Researcher: The target is a DUF5069 domain-containing protein from Verrucomicrobiota. Its site spans helices and loops, mixing charged side chains with aromatic and other nonpolar ones.

The target sequence is: MSEHDWQQEFRQVWDRAERAWHAGRKTPGSMFSAADVAFLEGVGCSTQELFDFVDDAQRYGGDPDFATTLAVTAIRRDYFLNVLGGKPTGRTATMASLPSKAAEVDGISWLPRLIVKARLKLRGEMPADLMYGCAGDRPFLRRMNLTLPQFLELVRDSGADDRRIVSAVKQAAGLK

The starting minibinder is: MKKPTKKELIEAVKKAPQNAPMFFPKEEIEKVDKMTDAELDAFAEKEGAYVDEKGEVEFKNHN

Here is the predicted structure of the unmutated complex.
Amino acid sequence: MSEHDWQQEFRQVWDRAERAWHAGRKTPGSMFSAADVAFLEGVGCSTQELFDFVDDAQRYGGDPDFATTLAVTAIRRDYFLNVLGGKPTGRTATMASLPSKAAEVDGISWLPRLIVKARLKLRGEMPADLMYGCAGDRPFLRRMNLTLPQFLELVRDSGADDRRIVSAVKQAAGLK
Amino acid sequence: MKKPTKKELIEAVKKAPQNAPMFFPKEEIEKVDKMTDAELDAFAEKEGAYVDEKGEVEFKNHN
């Protein structure tokens, strides 16, 4: 499927998911048709992941919006197809394996956990109870003058280099 | 998944990290003591409050 065609279909899936949510279908299993599930699998997006974005959009006044969701999904899709060869890793992280929400680096709380979540997002290894771009991540990044897709790209481009990520966040936020 | 008591919920909100305002803004922390039972129930539902395996209150929507 071409780059243009998948984005148009993703918009249609998002729009159907919003209508489903308002019709009372507010679970990953009830929100999506079998055809929508198959499409999402092909782009490296689970039903849980898209459900979380749609559900938050309804609960938090349109935050995250579709443009953000598309941009995040595009970065994940590129990683899924081009780094992972279009095949799931078959692994899922545990909640216990992540840094605490209070963990800090260079005095910046939240950031160590968010770096790990972004890496899991790129690899498709998020457990169902974790969300890259959750109600905590969005205001944190906004405070750092970054968007969800900008941070995900930064993590993708930095690989295992935590220091590069931390430095870029500090620069974006105007911190020393 | 166990729901917290209202006392547990209020205490958890007040203990949110000081340097991580992404949990709760100061205004929300200050008004939690003034919420009615119905307001606390709605707040808990919105934030996905639950008691974890360690007996501590967590917020699913901040995971």

How do they meet?

Modeller: The binder's second helix lies against the target's Trp110 and Pro139, its fourth helix meets target Tyr60, and its C-terminal loop runs past target Lys101 and Ala135. All structures and binding effects here come from computation, not measurement.

Researcher: The first substitution in the binder is asparagine 61 to lysine. This loop residue hydrogen-bonds to target Tyr60 and, backbone to backbone, to Ala135. What happens?

Modeller: The design is predicted to bind better and becomes the working design. Lys61 keeps the backbone bond, forms salt bridges with target Asp55 and Asp56, and rests against Asp56 and Tyr60. Pairing with those acids probably outweighs repulsion from the target's nearby Arg59.

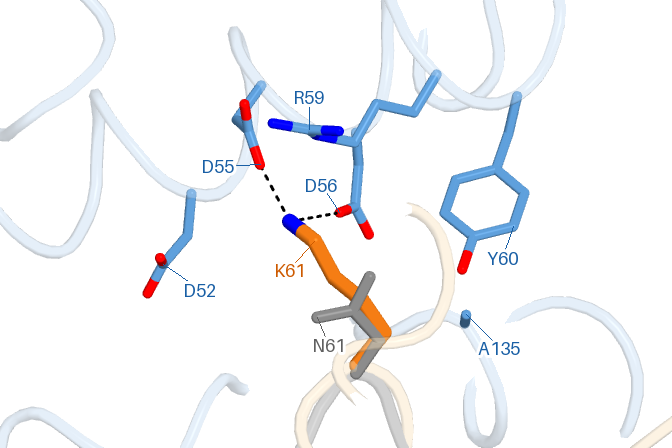
Asparagine 61 to lysine, with the old side chain gray, the new one orange, and target residues including Asp55, Asp56 and Tyr60 blue. Throughout, dashed lines are the polar contacts of just the one model drawn; a bond that most other predictions lack is treated as absent in the text.

Researcher: What about histidine 62 to tryptophan with asparagine 63 to tyrosine? His62 touches target Lys101 and Ala135, while Asn63 meets target Met95, Lys101, Lys117 and Asp129.

Modeller: The calculation strongly disfavors the pair, so it is dropped. Neither new residue can be placed reliably. The larger rings may crowd the loop's end, but the blame can't be divided.

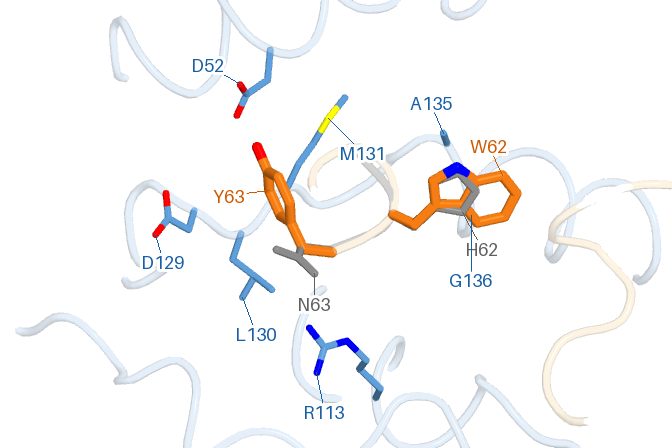
Histidine 62 to tryptophan and asparagine 63 to tyrosine, near target Arg113, Asp129 and Ala135.

Researcher: And starting from those same contacts, histidine 62 to phenylalanine with asparagine 63 to histidine?

Modeller: This is expected to be a stronger binder, and both substitutions are kept. Phe62 retains the backbone bond to target Lys101 and covers Gly136 as well as Ala135. His63 preserves the asparagine's contacts except that with target Asp129. Better nonpolar packing at 62 is plausible, though either change could be responsible.

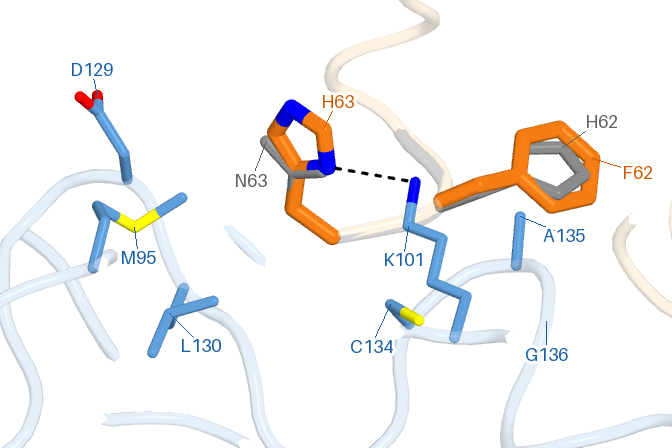
Histidine 62 to phenylalanine and asparagine 63 to histidine, with target Met95, Lys101, Ala135 and Gly136.

Researcher: In the binder's second helix, Phe23 leans on target Trp110. How does phenylalanine 23 to aspartate fare?

Modeller: It is predicted to bind about as well, and Phe23 stays. Aspartate finds no lasting partner, but binder Pro21 now meets target Trp110, which may compensate.

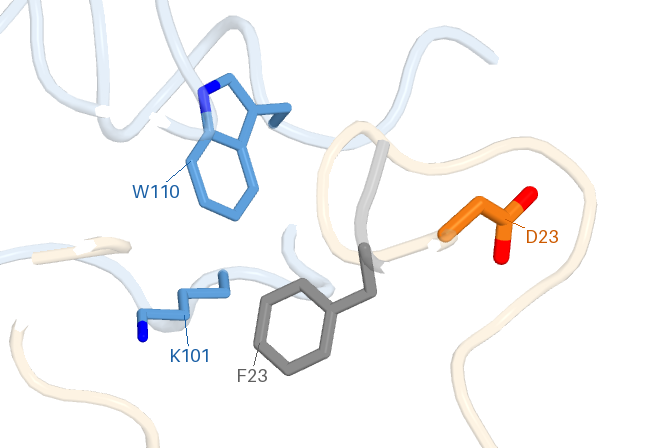
Phenylalanine 23 to aspartate, with target Lys101 and Trp110.

Researcher: What about phenylalanine 62 to alanine, where the ring lies over target Ala135 and Gly136?

Modeller: Predicted binding is far worse, so Phe62 remains. The backbone bond to target Lys101 survives, but the ring's packing disappears, as does a salt bridge from binder Glu45 to target Arg59. A methyl group seems too small to cover this surface.

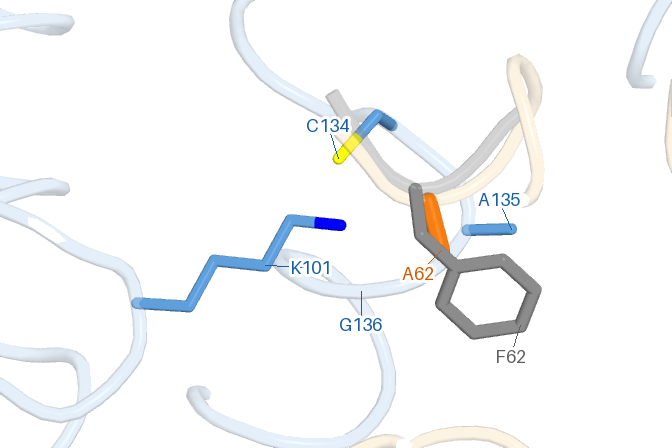
Phenylalanine 62 to alanine, beside target Lys101, Ala135 and Gly136.

Researcher: In the binder's fourth helix, Lys46 rests on target Tyr60. What does lysine 46 to tryptophan do?

Modeller: It is expected to be a much weaker binder and is set aside. Tryptophan lies against target Arg59 and holds Tyr60 only through a backbone hydrogen bond. A rigid ring may fit against that tyrosine less well than lysine's flexible chain.

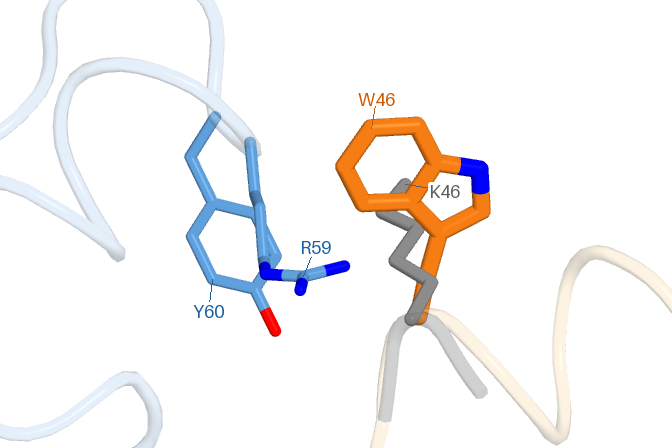
Lysine 46 to tryptophan, with target Arg59 and Tyr60.

Researcher: Next come asparagine 19 to glutamine and glutamate 47 to histidine. Asn19, in the second helix, grazes target Lys101 and Ala102. Glu47, in the fourth, lies against target Tyr60 and hydrogen-bonds to it.

Modeller: The calculation favors this design, and both changes carry forward. Gln19 only brushes target Ala102, and His47 engages Tyr60 as glutamate did. Binder Glu45 gains a backbone bond to target Arg59, while some packing goes, including binder Phe62 against target Gly136. These contacts don't clearly explain the gain.

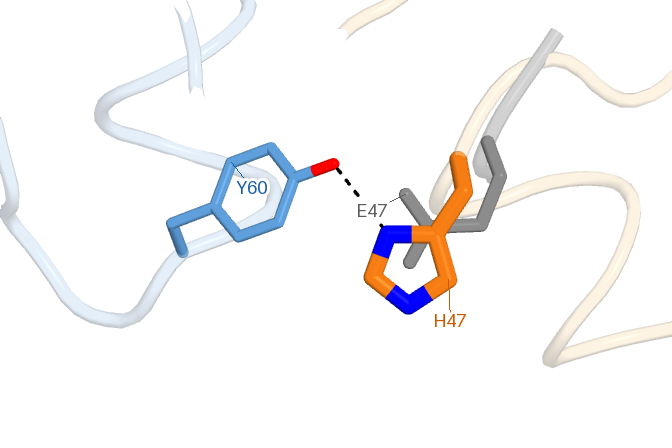
Glutamate 47 to histidine, beside target Tyr60.

Researcher: What of glutamine 19 to isoleucine with glutamate 58 to serine? Gln19 skims target Ala102, and Glu58, on the binder's second strand, forms a salt bridge with target Lys101.

Modeller: Predicted binding hardly changes, and the working design stands. Ile19 remains peripheral, and Ser58 has no stable contact. The salt bridge may be dispensable, unless isoleucine offsets its loss.

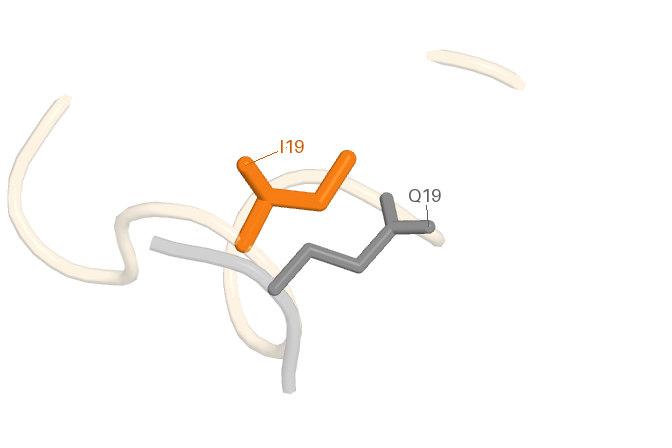
Glutamine 19 to isoleucine, with no target residue close enough to draw.

Researcher: And lysine 46 to methionine with phenylalanine 62 to tyrosine? Lys46 contacts target Tyr60, while Phe62 meets target Lys101 and Ala135.

Modeller: This design is predicted to bind worse and isn't kept. Met46 still rests on target Tyr60, with its backbone bond shifted to Arg59, and Tyr62 adds contact with target Gly136. Binder Glu45 loses its salt bridge. The cost could lie in removing lysine's charge or adding a hydroxyl at 62.

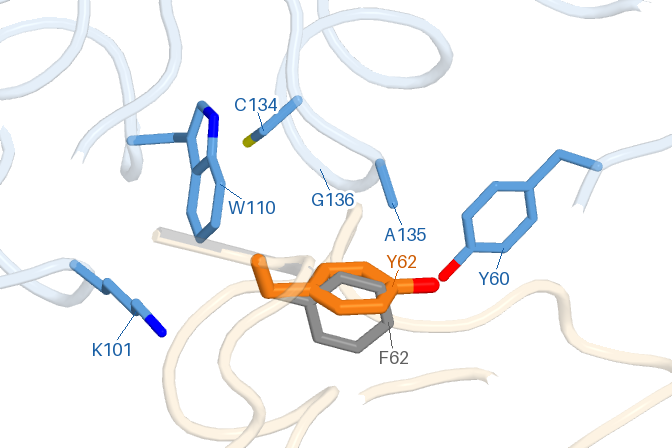
Phenylalanine 62 to tyrosine, with target Lys101, Trp110, Ala135 and Gly136.

Researcher: Pro21, in the binder's second helix, sits against target Ser109 and Trp110. What follows from proline 21 to lysine?

Modeller: A stronger binder is expected, and this becomes the working design. Lys21 has no persistent target contact, though binder Lys46 gains packing against target Arg59. The benefit may be indirect, perhaps through relaxing proline's constraint on the helix backbone.

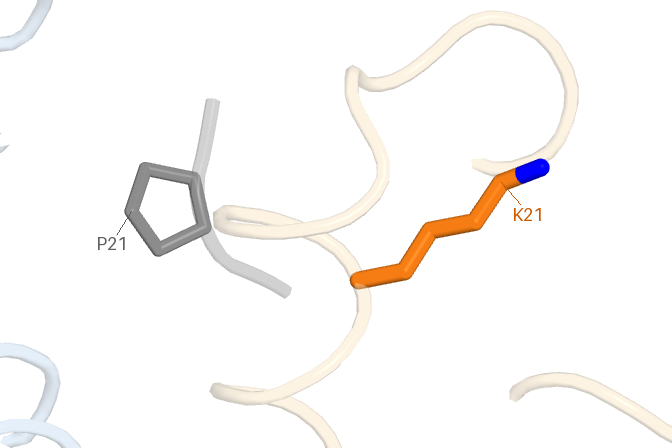
Proline 21 to lysine, with the old binder laid onto the new pose and no target residue near enough to draw.

Researcher: Glu45, in the binder's fourth helix, holds target Arg59 by a salt bridge and a backbone hydrogen bond. How about glutamate 45 to tyrosine?

Modeller: The calculation has no real preference, so Glu45 stays. Tyrosine keeps the backbone bond and lies against the arginine, while contacts shift along the binder's second helix. The charge pairing appears unnecessary.

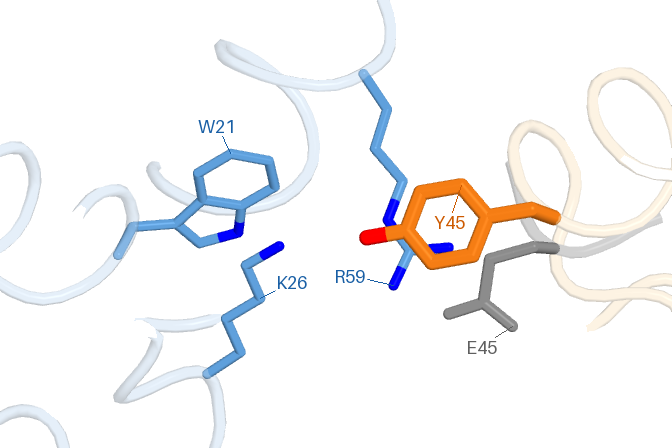
Glutamate 45 to tyrosine, with target Trp21, Lys26 and Arg59.

Researcher: Binder Lys46 now lies against target Arg59 and Tyr60. What does lysine 46 to glutamate give?

Modeller: That design is strongly disfavored by the calculation, and lysine is retained. Glu46 scarcely reaches either residue, and binder Glu45 loses its backbone bond to Arg59. An acid might seem suited to a neighboring arginine, but the lost packing probably matters more.

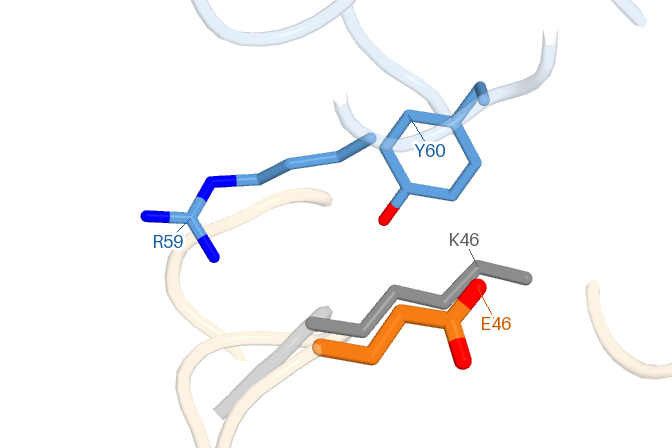
Lysine 46 to glutamate, with target Arg59 and Tyr60.

Researcher: Consider glutamine 19 to aspartate with lysine 61 to asparagine. Gln19 now hydrogen-bonds to target Ser109. Lys61 pairs with target Asp55 and Asp56 and touches Arg59, Tyr60 and Ala135.

Modeller: The pair is predicted to bind far worse and is discarded. Asp19 keeps the bond to target Ser109, while Asn61 bonds to target Tyr60 and Ala135 but forms no salt bridges. Losing those is the likely cause, consistent with the earlier substitution at 61 alone, although Asp19 may contribute.

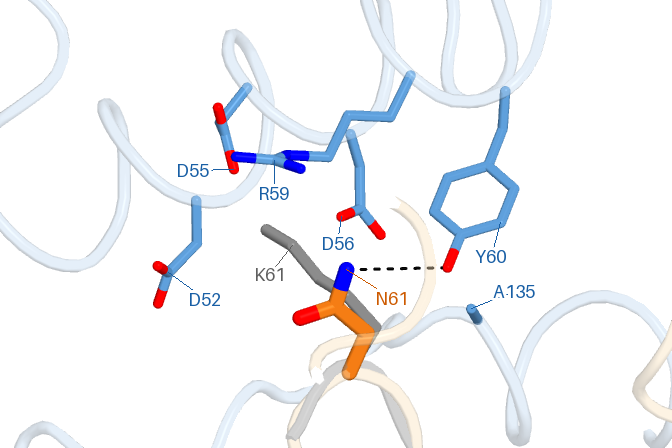
Lysine 61 to asparagine, with target Asp55, Asp56, Tyr60 and Ala135.

Researcher: What about phenylalanine 23 to asparagine with histidine 47 to phenylalanine? Phe23 now nestles against target Trp110, Gly136 and Pro139, and His47 has its packing and hydrogen bond with target Tyr60.

Modeller: A much weaker binder is expected, so neither is adopted. Asn23 reaches only target Gly136, and Phe47, whose ring lacks histidine's hydrogen-bonding nitrogens, hardly meets Tyr60. Either loss could matter.

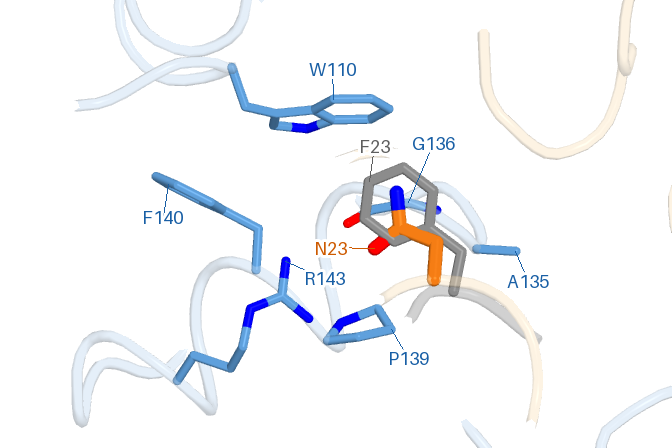
Phenylalanine 23 to asparagine, with target Trp110, Gly136 and Pro139.

Researcher: And phenylalanine 23 to glutamine with phenylalanine 62 to tryptophan? Phe23 starts on that same patch, and Phe62 on target Lys101 and Ala135.

Modeller: The calculation heavily disfavors this design, leaving the working design unchanged. Gln23 has no settled contact, while Trp62 keeps phenylalanine's contacts and adds target Gly136. Since position 23 tolerates aspartate in an earlier design, excess bulk at 62 is a suspect, but the effects aren't separated.

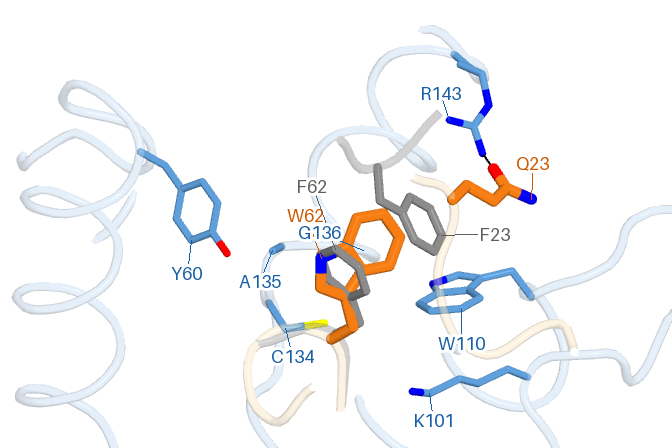
Phenylalanine 62 to tryptophan and phenylalanine 23 to glutamine, with target Lys101, Trp110, Ala135 and Gly136.

Researcher: How does glutamate 45 to isoleucine fare, given glutamate's salt bridge and backbone bond to target Arg59?

Modeller: It is expected to be about as strong a binder, and Glu45 is retained. Isoleucine keeps only the backbone bond. Together with the tyrosine result, that suggests the side chain here matters little.

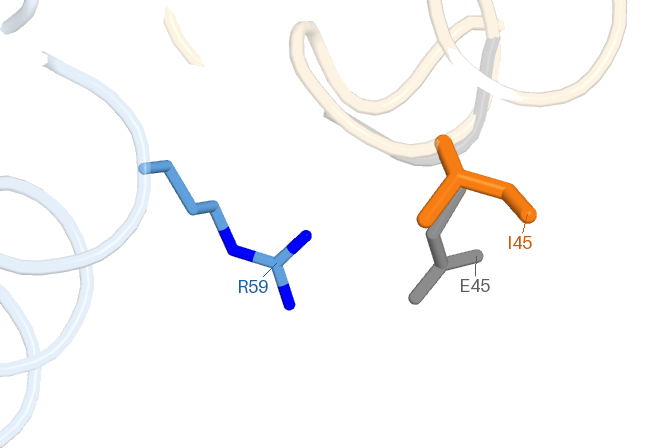
Glutamate 45 to isoleucine, beside target Arg59.

Researcher: What of phenylalanine 59 to aspartate with histidine 63 to leucine? Phe59, on the second strand, just brushes target Lys101. His63 rests on target Met95 and hydrogen-bonds to Lys101 and, through its backbone, Lys117.

Modeller: Binding is predicted to be far worse, and both are dropped. The modelled placement is too uncertain to assign contacts. Leucine's side chain cannot hydrogen-bond, and aspartate might unsettle the binder's strand, but both explanations are conjecture.

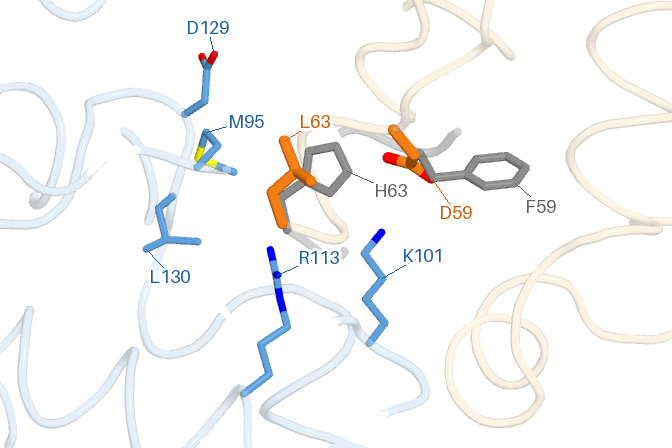
Histidine 63 to leucine and phenylalanine 59 to aspartate, with target Met95, Lys101 and Asp129.

Researcher: And lysine 46 to aspartate with histidine 47 to alanine? Both old residues touch target Tyr60, and the lysine also meets Arg59.

Modeller: This is expected to be a far weaker binder and isn't adopted. Asp46 forms a salt bridge with target Arg59 and a backbone bond to Tyr60, but Ala47 barely reaches that tyrosine, and binder Glu45 loses its hold on Arg59. The new charge pair apparently cannot replace the lost contacts.

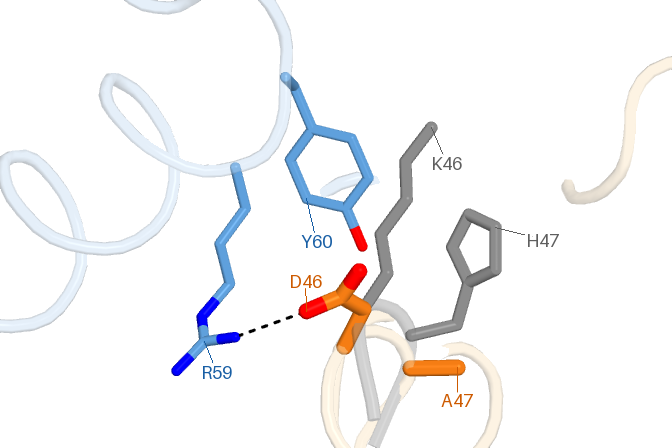
Lysine 46 to aspartate and histidine 47 to alanine, with target Arg59 and Tyr60.

Researcher: Which design comes out best overall?

Modeller: The working design with Gln19, Lys21, His47, Lys61, Phe62 and His63, which is predicted to bind far better than the start and has a confidently modelled interface.

Its sequence is: MKKPTKKELIEAVKKAPQQAKMFFPKEEIEKVDKMTDAELDAFAEKHGAYVDEKGEVEFKKFH

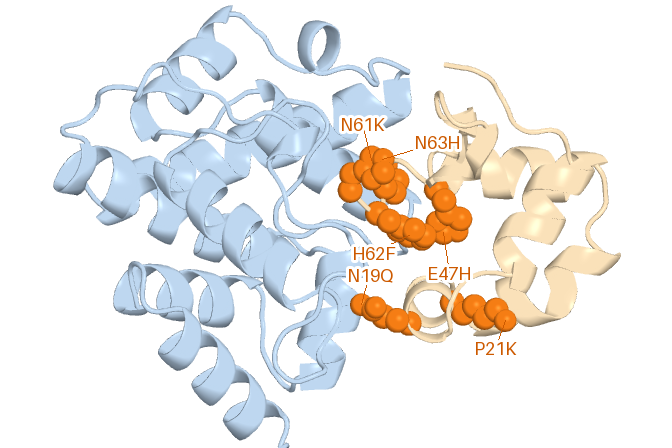
The whole final complex, with the target pale blue, the binder pale orange, and side chains that differ from the start as orange spheres.

Researcher: So what does this target want from a binder?

Modeller: In the binder's C-terminal loop, the predictions favor lysine at 61, facing target Asp55 and Asp56, and phenylalanine at 62, over target Ala135. Histidine at 63, favored together with Phe62, supplies a polar ring beside target Met95 and Lys101. In the fourth helix, they favor lysine's long, flexible chain at 46 and a residue at 47, such as histidine, that both packs against and hydrogen-bonds to target Tyr60.

In the second helix, lysine is preferred to proline at 21. Binder Phe23 covers target Trp110 and Pro139, though its necessity is unclear. Position 45 tolerates varied side chains, and 19 and 58 may too.

The predictions argue against alanine at 62 and against tryptophan or an acid at 46. Less certainly, because the substitutions come in pairs, they also disfavor rings larger than phenylalanine at 62, tyrosine or leucine at 63, aspartate at 59, and nonpolar side chains at 47.